The target is a PqqD family protein: MRRKHMKRNENYILRQVADEYILVPLTSDFDFNGIIALNEVGKEIYDLLPQVASQEELIERLYATFDAPREEITADAEGFLAALREEKILLD

The starting antibody Fv, with VH and VL each numbered sequentially: VH: QVQLQQSGAELVKPGASVKISCKASGYPSFDDYMNWVKQRPGKGLEWIGQINSYKDRINYNGKFKGKATLTADKSSSTAYMQFSSLTSEDSAVYFCARKDGYAFPYEIYWGQGTTLTVSS VL: DIQMTQTTSSLSASLGDRVSISCRASQDIEFFLNWYQQKPDGTVKLLIHYATRLASGVPSRFSGSGFGTDYSLTITNLEQEDIATYFCQQVESYPRTFGAGTKLEIK

The two are predicted to dock like this:
């Protein structure tokens, strides 16, 4: 049985423009209000979502990557995931 | 509330070096760029560069490459900007600025500014 | 480098007025443009993110518009606290560049 991964809404594409990270809806219509800006840690979390099965696994990957206290990484990850769920970008 | 607290005003002689600090507090995201901006009276704003110490990334405005050196101390949430070979053209107010927040809308917070005076 | 031009360096207005401040980029920056307010005491804050997005806590009498090379910041019902210098900044390319600023004064 294949591992289930955390699901992203596939109707967005990530663009990087210099240090600006944005999620743009995959529609023919441009809508400034549909664009979602991410910071650096948000972009890292977004890229990891399809590679991890759980929030716990995500935090482990971030802890292995960033030289920061686990408590700070956990708080950042929880805040970001809550924001993504509210915006229906994370679909679990 | 995120706050950026910069070190105090500096009065230095031409040819000297100076190091300006910018400490972040109020639970900022740990992984984002700290930006530095120069403001001379009547000259507007000039972007000096940015540093993200968690990813070992630094981008300089080519105009300031070799003049300014950006560093950071992750353990104290403090970014630094060091100038070398100071001249009167370096007299200005210097700001740090950074994003706060993970996703939209995020804020951009600015420090209070540090006045540097290079007396001739 | 991308040049940001604010052709009006100083603008005089009366309380309650509607004013607009222009900013032009030397090349297409899509919508990667921010507006900042610098108060007379030197403090700076973000007003508008990505051309049109109001920053948190900014009154709705502020609005931004534009796409490509031509941008504007509009203030309606001008209040005393709006007396400041306004800067645009492009964030599409390195190095980041600012307009020279537009100082808003009371008539």

All structures and binding outcomes here are computed predictions, not measurements.

## Mutant 1

Glutamine goes in place of VH Ser29, proline in place of VH Tyr33 and histidine in place of VL Phe31. On the target, the serine hydrogen-bonds to Asn39, the tyrosine touches Asp19 and Glu40, and the phenylalanine covers Ile22, Phe30, Phe32 and Ile35.

The short version: likely much worse binding. No reliable pose emerges, so damaged aromatic packing is only a guess. The starting design stays.

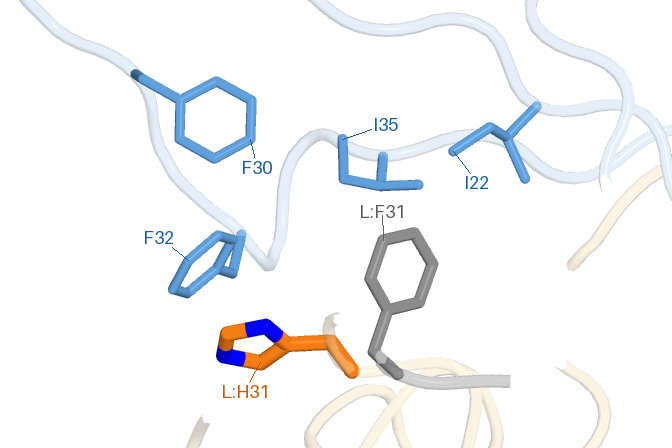
Histidine (orange) in place of VL Phe31 (gray), with target Ile22, Phe30, Phe32 and Ile35 (blue). Each close-up shows one of several predicted models, with close polar atoms joined by dashes; the text follows the consensus of the predictions, so the two can differ.

## Mutant 2

VH takes leucine in place of Gly101, valine in place of Ala103 and phenylalanine in place of Tyr106; VL takes isoleucine in place of Arg96. The glycine bonds to target Asn39, the tyrosine to Glu20 and the arginine to Asp19 and Glu20; the alanine only grazes the surface.

These changes leave predicted affinity about level and are dropped. The leucine meets target Val41, and the valine and phenylalanine Leu38, perhaps offsetting the lost polar bonds.

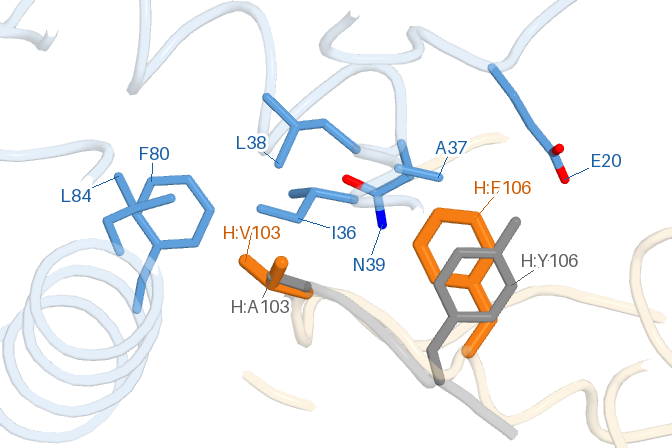
Phenylalanine in place of VH Tyr106 and valine in place of VH Ala103, with target Glu20, Ala37 and Leu38.

## Mutant 3

VH takes tyrosine in place of Asp32, asparagine in place of Lys55, lysine in place of Arg57 and proline in place of Phe104. The aspartate brushes target Glu40, both basic residues pair with it, and Lys55 also reaches Glu44. Phe104 bonds to target Ala37, backbone to backbone.

Contact with the target should weaken, so nothing is kept. Those salt bridges vanish as VH Lys57 turns to target Asp19, and proline cannot donate a backbone hydrogen bond. Either loss may contribute.

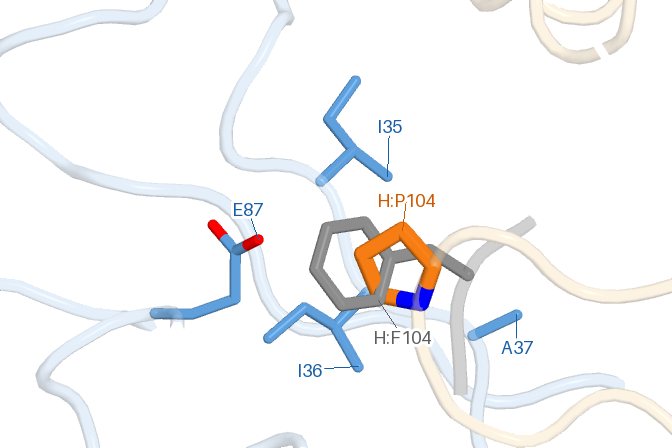
Proline in place of VH Phe104, with target Ile36, Ala37 and Glu87.

## Mutant 4

VH takes tyrosine in place of Gln50 and serine in place of Gly101; VL takes glutamine in place of Tyr50 and asparagine in place of Thr52. The originals contact target Asp19, Asn39, Glu20 and Phe32, respectively.

Predicted affinity falls sharply, and the changes are discarded. Without a dependable pose, contacts cannot explain why.

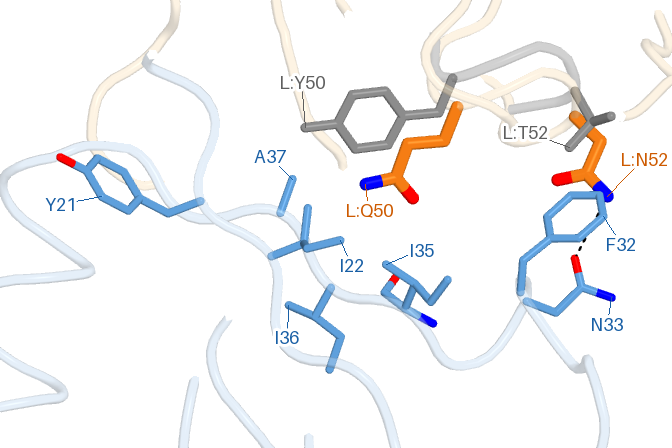
Glutamine in place of VL Tyr50 and asparagine in place of VL Thr52, with target Ile22, Phe32 and Ala37.

## Mutant 5

Asparagine goes in place of VH Gln50, tryptophan in place of VL Glu30 and tyrosine in place of VL Val91. The old residues meet target Asp19, Arg15 and Glu20, respectively.

In short, binding is likely far worse, and the starting design stands. The larger rings might crowd the interface, but the modelled complex is too uncertain to tell.

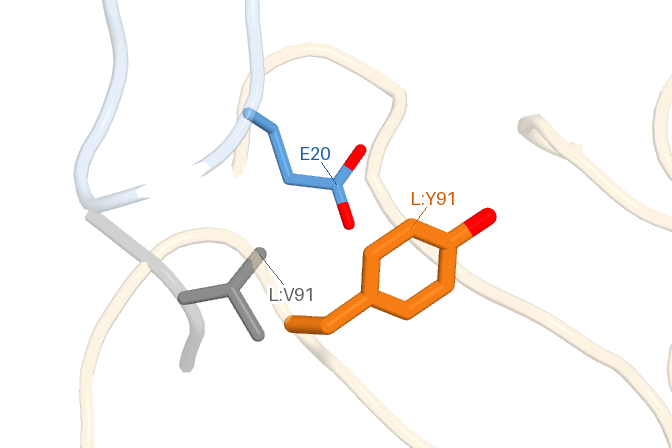
Tyrosine in place of VL Val91, with target Glu20.

## Mutant 6

Arginine goes in place of VH Tyr54, valine in place of VH Phe104 and proline in place of VL Val91. On the target, the tyrosine touches Asp67 and Ala68, the phenylalanine Ile36, Ala37 and Glu87, and the original valine Glu20.

The changes hardly alter predicted affinity and are left behind. The arginine pairs with target Glu44, possibly balancing losses that include the backbone bond to Ala37.

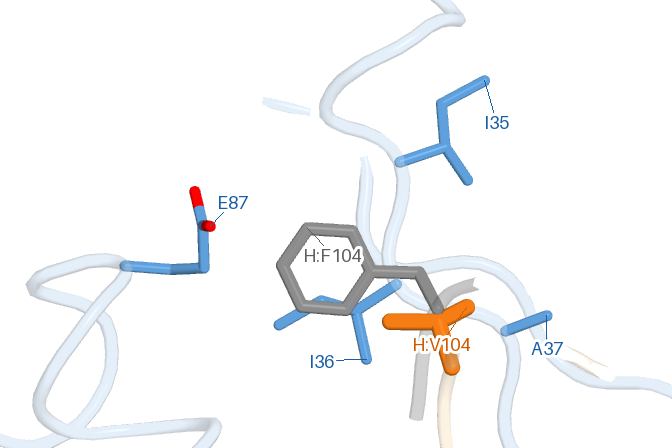
Valine in place of VH Phe104, with target Ile36, Ala37 and Glu87.

## Mutant 7

VH takes lysine in place of Arg57, proline in place of Ala103 and serine in place of Tyr106. The arginine pairs with target Glu40, the alanine makes only glancing contact, and the tyrosine meets target Glu20 and Ala37.

Binding should strengthen, making this the best design so far. Neither lysine nor serine holds a steady contact, but the proline rests on target Ala83, and VH Phe104 now lies among target Leu38, Phe80 and Leu84. A stiffer, reseated loop may bury enough hydrophobic surface to outweigh lost hydrogen bonds, though no change is tested alone.

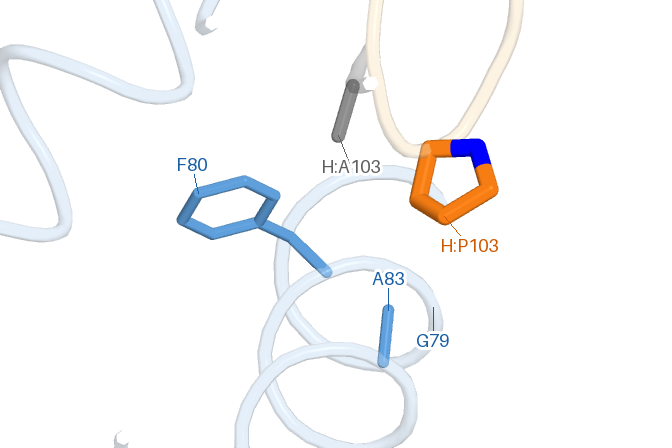
Proline in place of VH Ala103, the old binder overlaid on the new pose, with target Gly79, Phe80 and Ala83.

## Mutant 8

Mutant 7 receives methionine in place of VH Asp31, lysine in place of VH Gln50 and aspartate in place of VL Glu30. The originals sit against target Glu40, Asp19 and Arg15, respectively.

Modelled affinity is preserved, so mutant 7 stays. The lysine and new aspartate form salt bridges with their predecessors' partners. Methionine covers target Val41, Phe66 and Ala68 while VH Phe30 leaves them, suggesting an even trade.

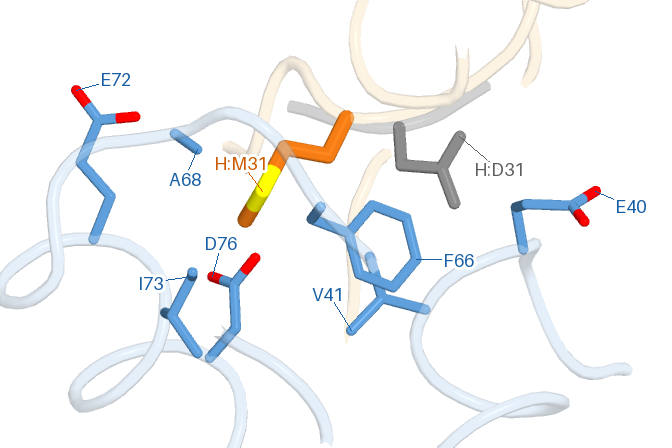
Methionine in place of VH Asp31, with target Val41, Phe66 and Ile73.

## Mutant 9

VH takes asparagine in place of Lys55, leucine in place of Pro103 and proline in place of Phe104. On the target, the lysine pairs with Glu40 and Glu44, while the loop residues cover the patch around Ala83.

The short version: likely worse binding, and nothing carries forward. Asparagine only hydrogen-bonds to target Glu40, and the new proline merely skims Ala37. The leucine's packing against target Ile36 and Leu84 apparently cannot compensate.

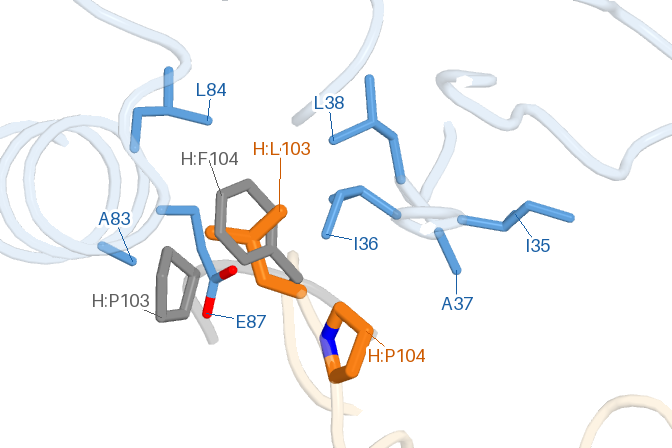
Proline in place of VH Phe104 and leucine in place of VH Pro103, the old binder overlaid on the new pose, with target Ile36, Ala37 and Leu84.

## Mutant 10

VH takes tryptophan in place of Tyr54, methionine in place of Tyr102 and glutamate in place of Pro105. These positions touch target Asp67 and Ala68, Gly79, and Ala37 through Asn39, respectively.

The changes do not appreciably alter computed affinity and are dropped. Tryptophan lies against target Glu44, Thr65 and Phe66, and the methionine backbone bonds to Asn39, perhaps making up for the proline's lost packing.

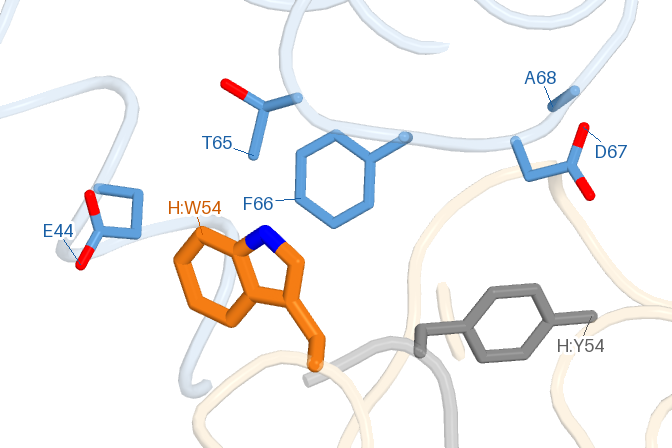
Tryptophan in place of VH Tyr54, with target Glu44, Thr65 and Phe66.

## Mutant 11

VH takes leucine in place of Asp31 and threonine in place of Tyr54; VL takes asparagine in place of Glu30 and lysine in place of Arg96. The old VH pair touches target Phe66 through Ala68; the VL pair forms salt bridges with target Arg15, Asp19 and Glu20.

Binding should persist about unchanged, so mutant 7 remains. Leucine takes over target Val41 and Phe66 from VH Phe30. The bridges to target Arg15 and Glu20 disappear, suggesting neither is essential.

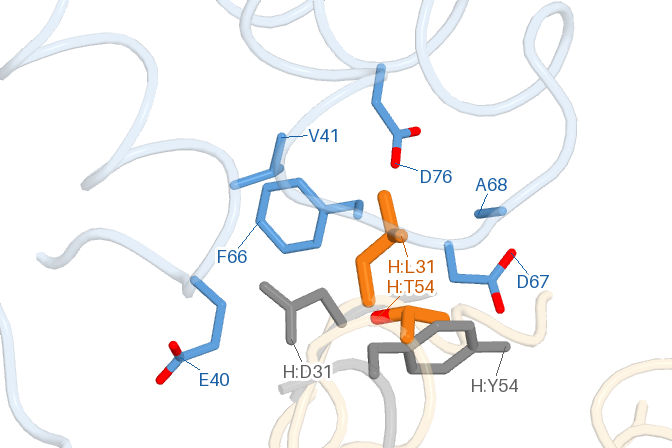
Leucine in place of VH Asp31 and threonine in place of VH Tyr54, with target Val41, Phe66 and Asp67.

## Mutant 12

Glutamine goes in place of VH Tyr102, isoleucine in place of VL Phe32 and asparagine in place of VL Arg53. On the target, the tyrosine meets Gly79, the phenylalanine covers Val17, Glu20 and Ile22, and the arginine bonds to the backbone of Phe32 and Ile35.

Predicted affinity slips, and the mutant is set aside. Isoleucine reaches only target Val17 and asparagine finds no lasting partner, so thinner VL packing is a plausible cause.

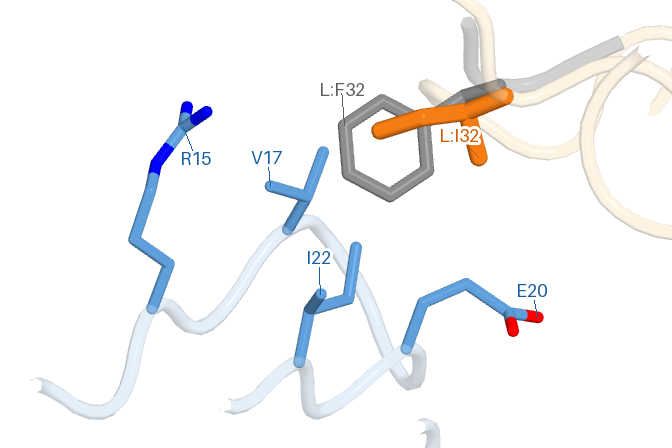
Isoleucine in place of VL Phe32, with target Val17, Glu20 and Ile22.

## Mutant 13

Histidine goes in place of VH Tyr54, proline in place of VH Tyr102 and aspartate in place of VL Tyr50. The VH tyrosines touch target Asp67, Ala68 and Gly79; the VL tyrosine bonds to target Glu20 and leans on Ile22.

In brief, binding is likely worse, and mutant 7 stands. Histidine meets target Phe66 and proline Asn39. The aspartate brings negative charge beside target Glu20, probably exchanging a hydrogen bond for repulsion.

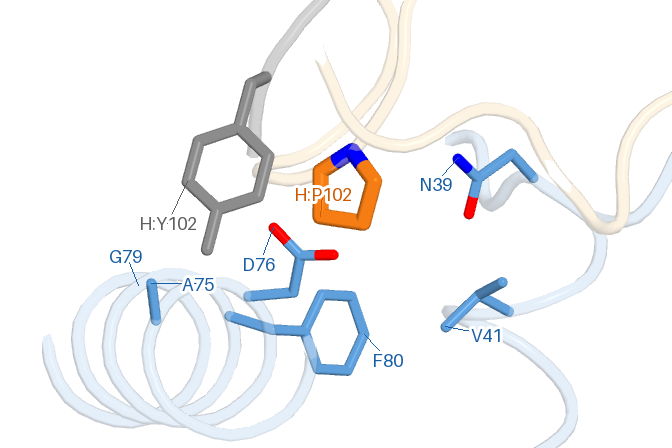
Proline in place of VH Tyr102, with target Asn39 and Gly79.

## Mutant 14

Tyrosine goes in place of VH Ser29, glycine in place of VH Tyr102 and lysine in place of VL Phe31. The serine now hardly reaches the target, the old tyrosine meets its Gly79, and the phenylalanine covers its Ile22, Phe32 and Ile35.

These changes decrease predicted affinity and are not kept. The new tyrosine finds target Glu72 and the glycine Asn39, but lysine gives up Ile22 and Ile35. A charged side chain probably suits that greasy patch poorly.

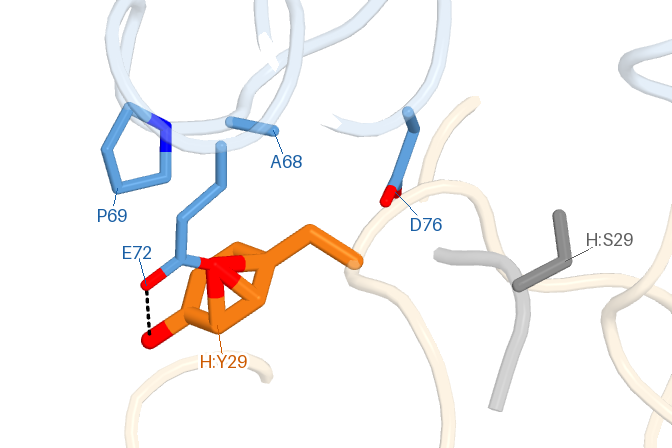
Tyrosine in place of VH Ser29, the old binder overlaid on the new pose, with target Glu72 and Asp76.

## Mutant 15

VH takes tyrosine in place of Asp31, phenylalanine in place of Tyr54 and arginine in place of Lys99; VL takes isoleucine in place of Arg53. On the target, the aspartate sits near Glu40, the old tyrosine touches Asp67 and Ala68, the lysine holds Asp19 and Glu20, and the old arginine bonds to Phe32 and Ile35.

Contact with the target should strengthen, and the changes are kept. VH Arg99 adds a salt bridge to target Glu40, both new rings meet Phe66, and isoleucine rests on Ile35. VH Tyr27 also takes over packing from VH Phe30. Better charge matching and aromatic packing may share the credit.

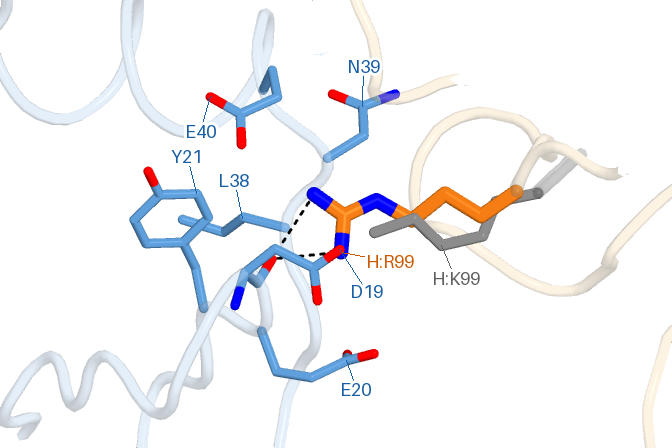
Arginine in place of VH Lys99, with target Asp19, Glu20 and Glu40.

## What the predictions favor

Mutant 15, which includes mutant 7's changes, is best overall and is predicted to bind far better than the start: VH: QVQLQQSGAELVKPGASVKISCKASGYPSFYDYMNWVKQRPGKGLEWIGQINSFKDKINYNGKFKGKATLTADKSSSTAYMQFSSLTSEDSAVYFCARRDGYPFPSEIYWGQGTTLTVSS VL: DIQMTQTTSSLSASLGDRVSISCRASQDIEFFLNWYQQKPDGTVKLLIHYATILASGVPSRFSGSGFGTDYSLTITNLEQEDIATYFCQQVESYPRTFGAGTKLEIK

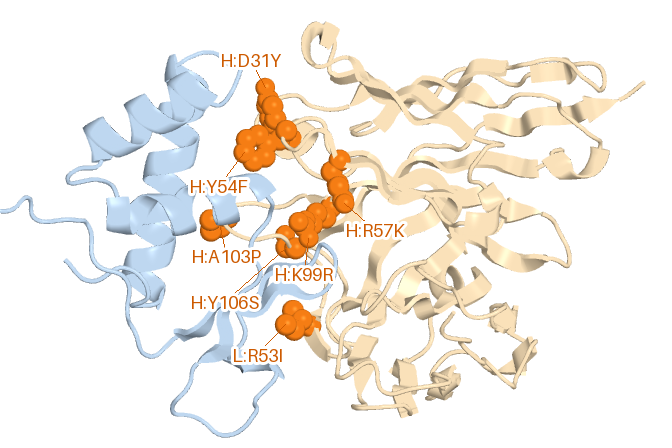
The final complex, with the target pale blue, the binder pale orange and side chains that differ from the start as orange spheres.

Because changes always come in groups, individual preferences are inferences. The predictions favor positive side chains at VH 55 and 99, facing the target's acidic Glu20 and Glu40, and a polar partner for its Asp19 at VH 50.

They also favor covering the target's hydrophobic patches: VH Pro103 and Phe104 around target Phe80 and Ala83, aromatics at VH 27, 31 and 54 around target Phe66, and VL Phe31, Phe32 and Tyr50 around target Ile22. VH 31 and 54 accept varied side chains, though new packing there may simply displace a neighbor's.

They disfavor an acid at VL 50, loss of the rings at VL 31 and 32, and proline at VH 104 combined with loss of the charge at VH 55.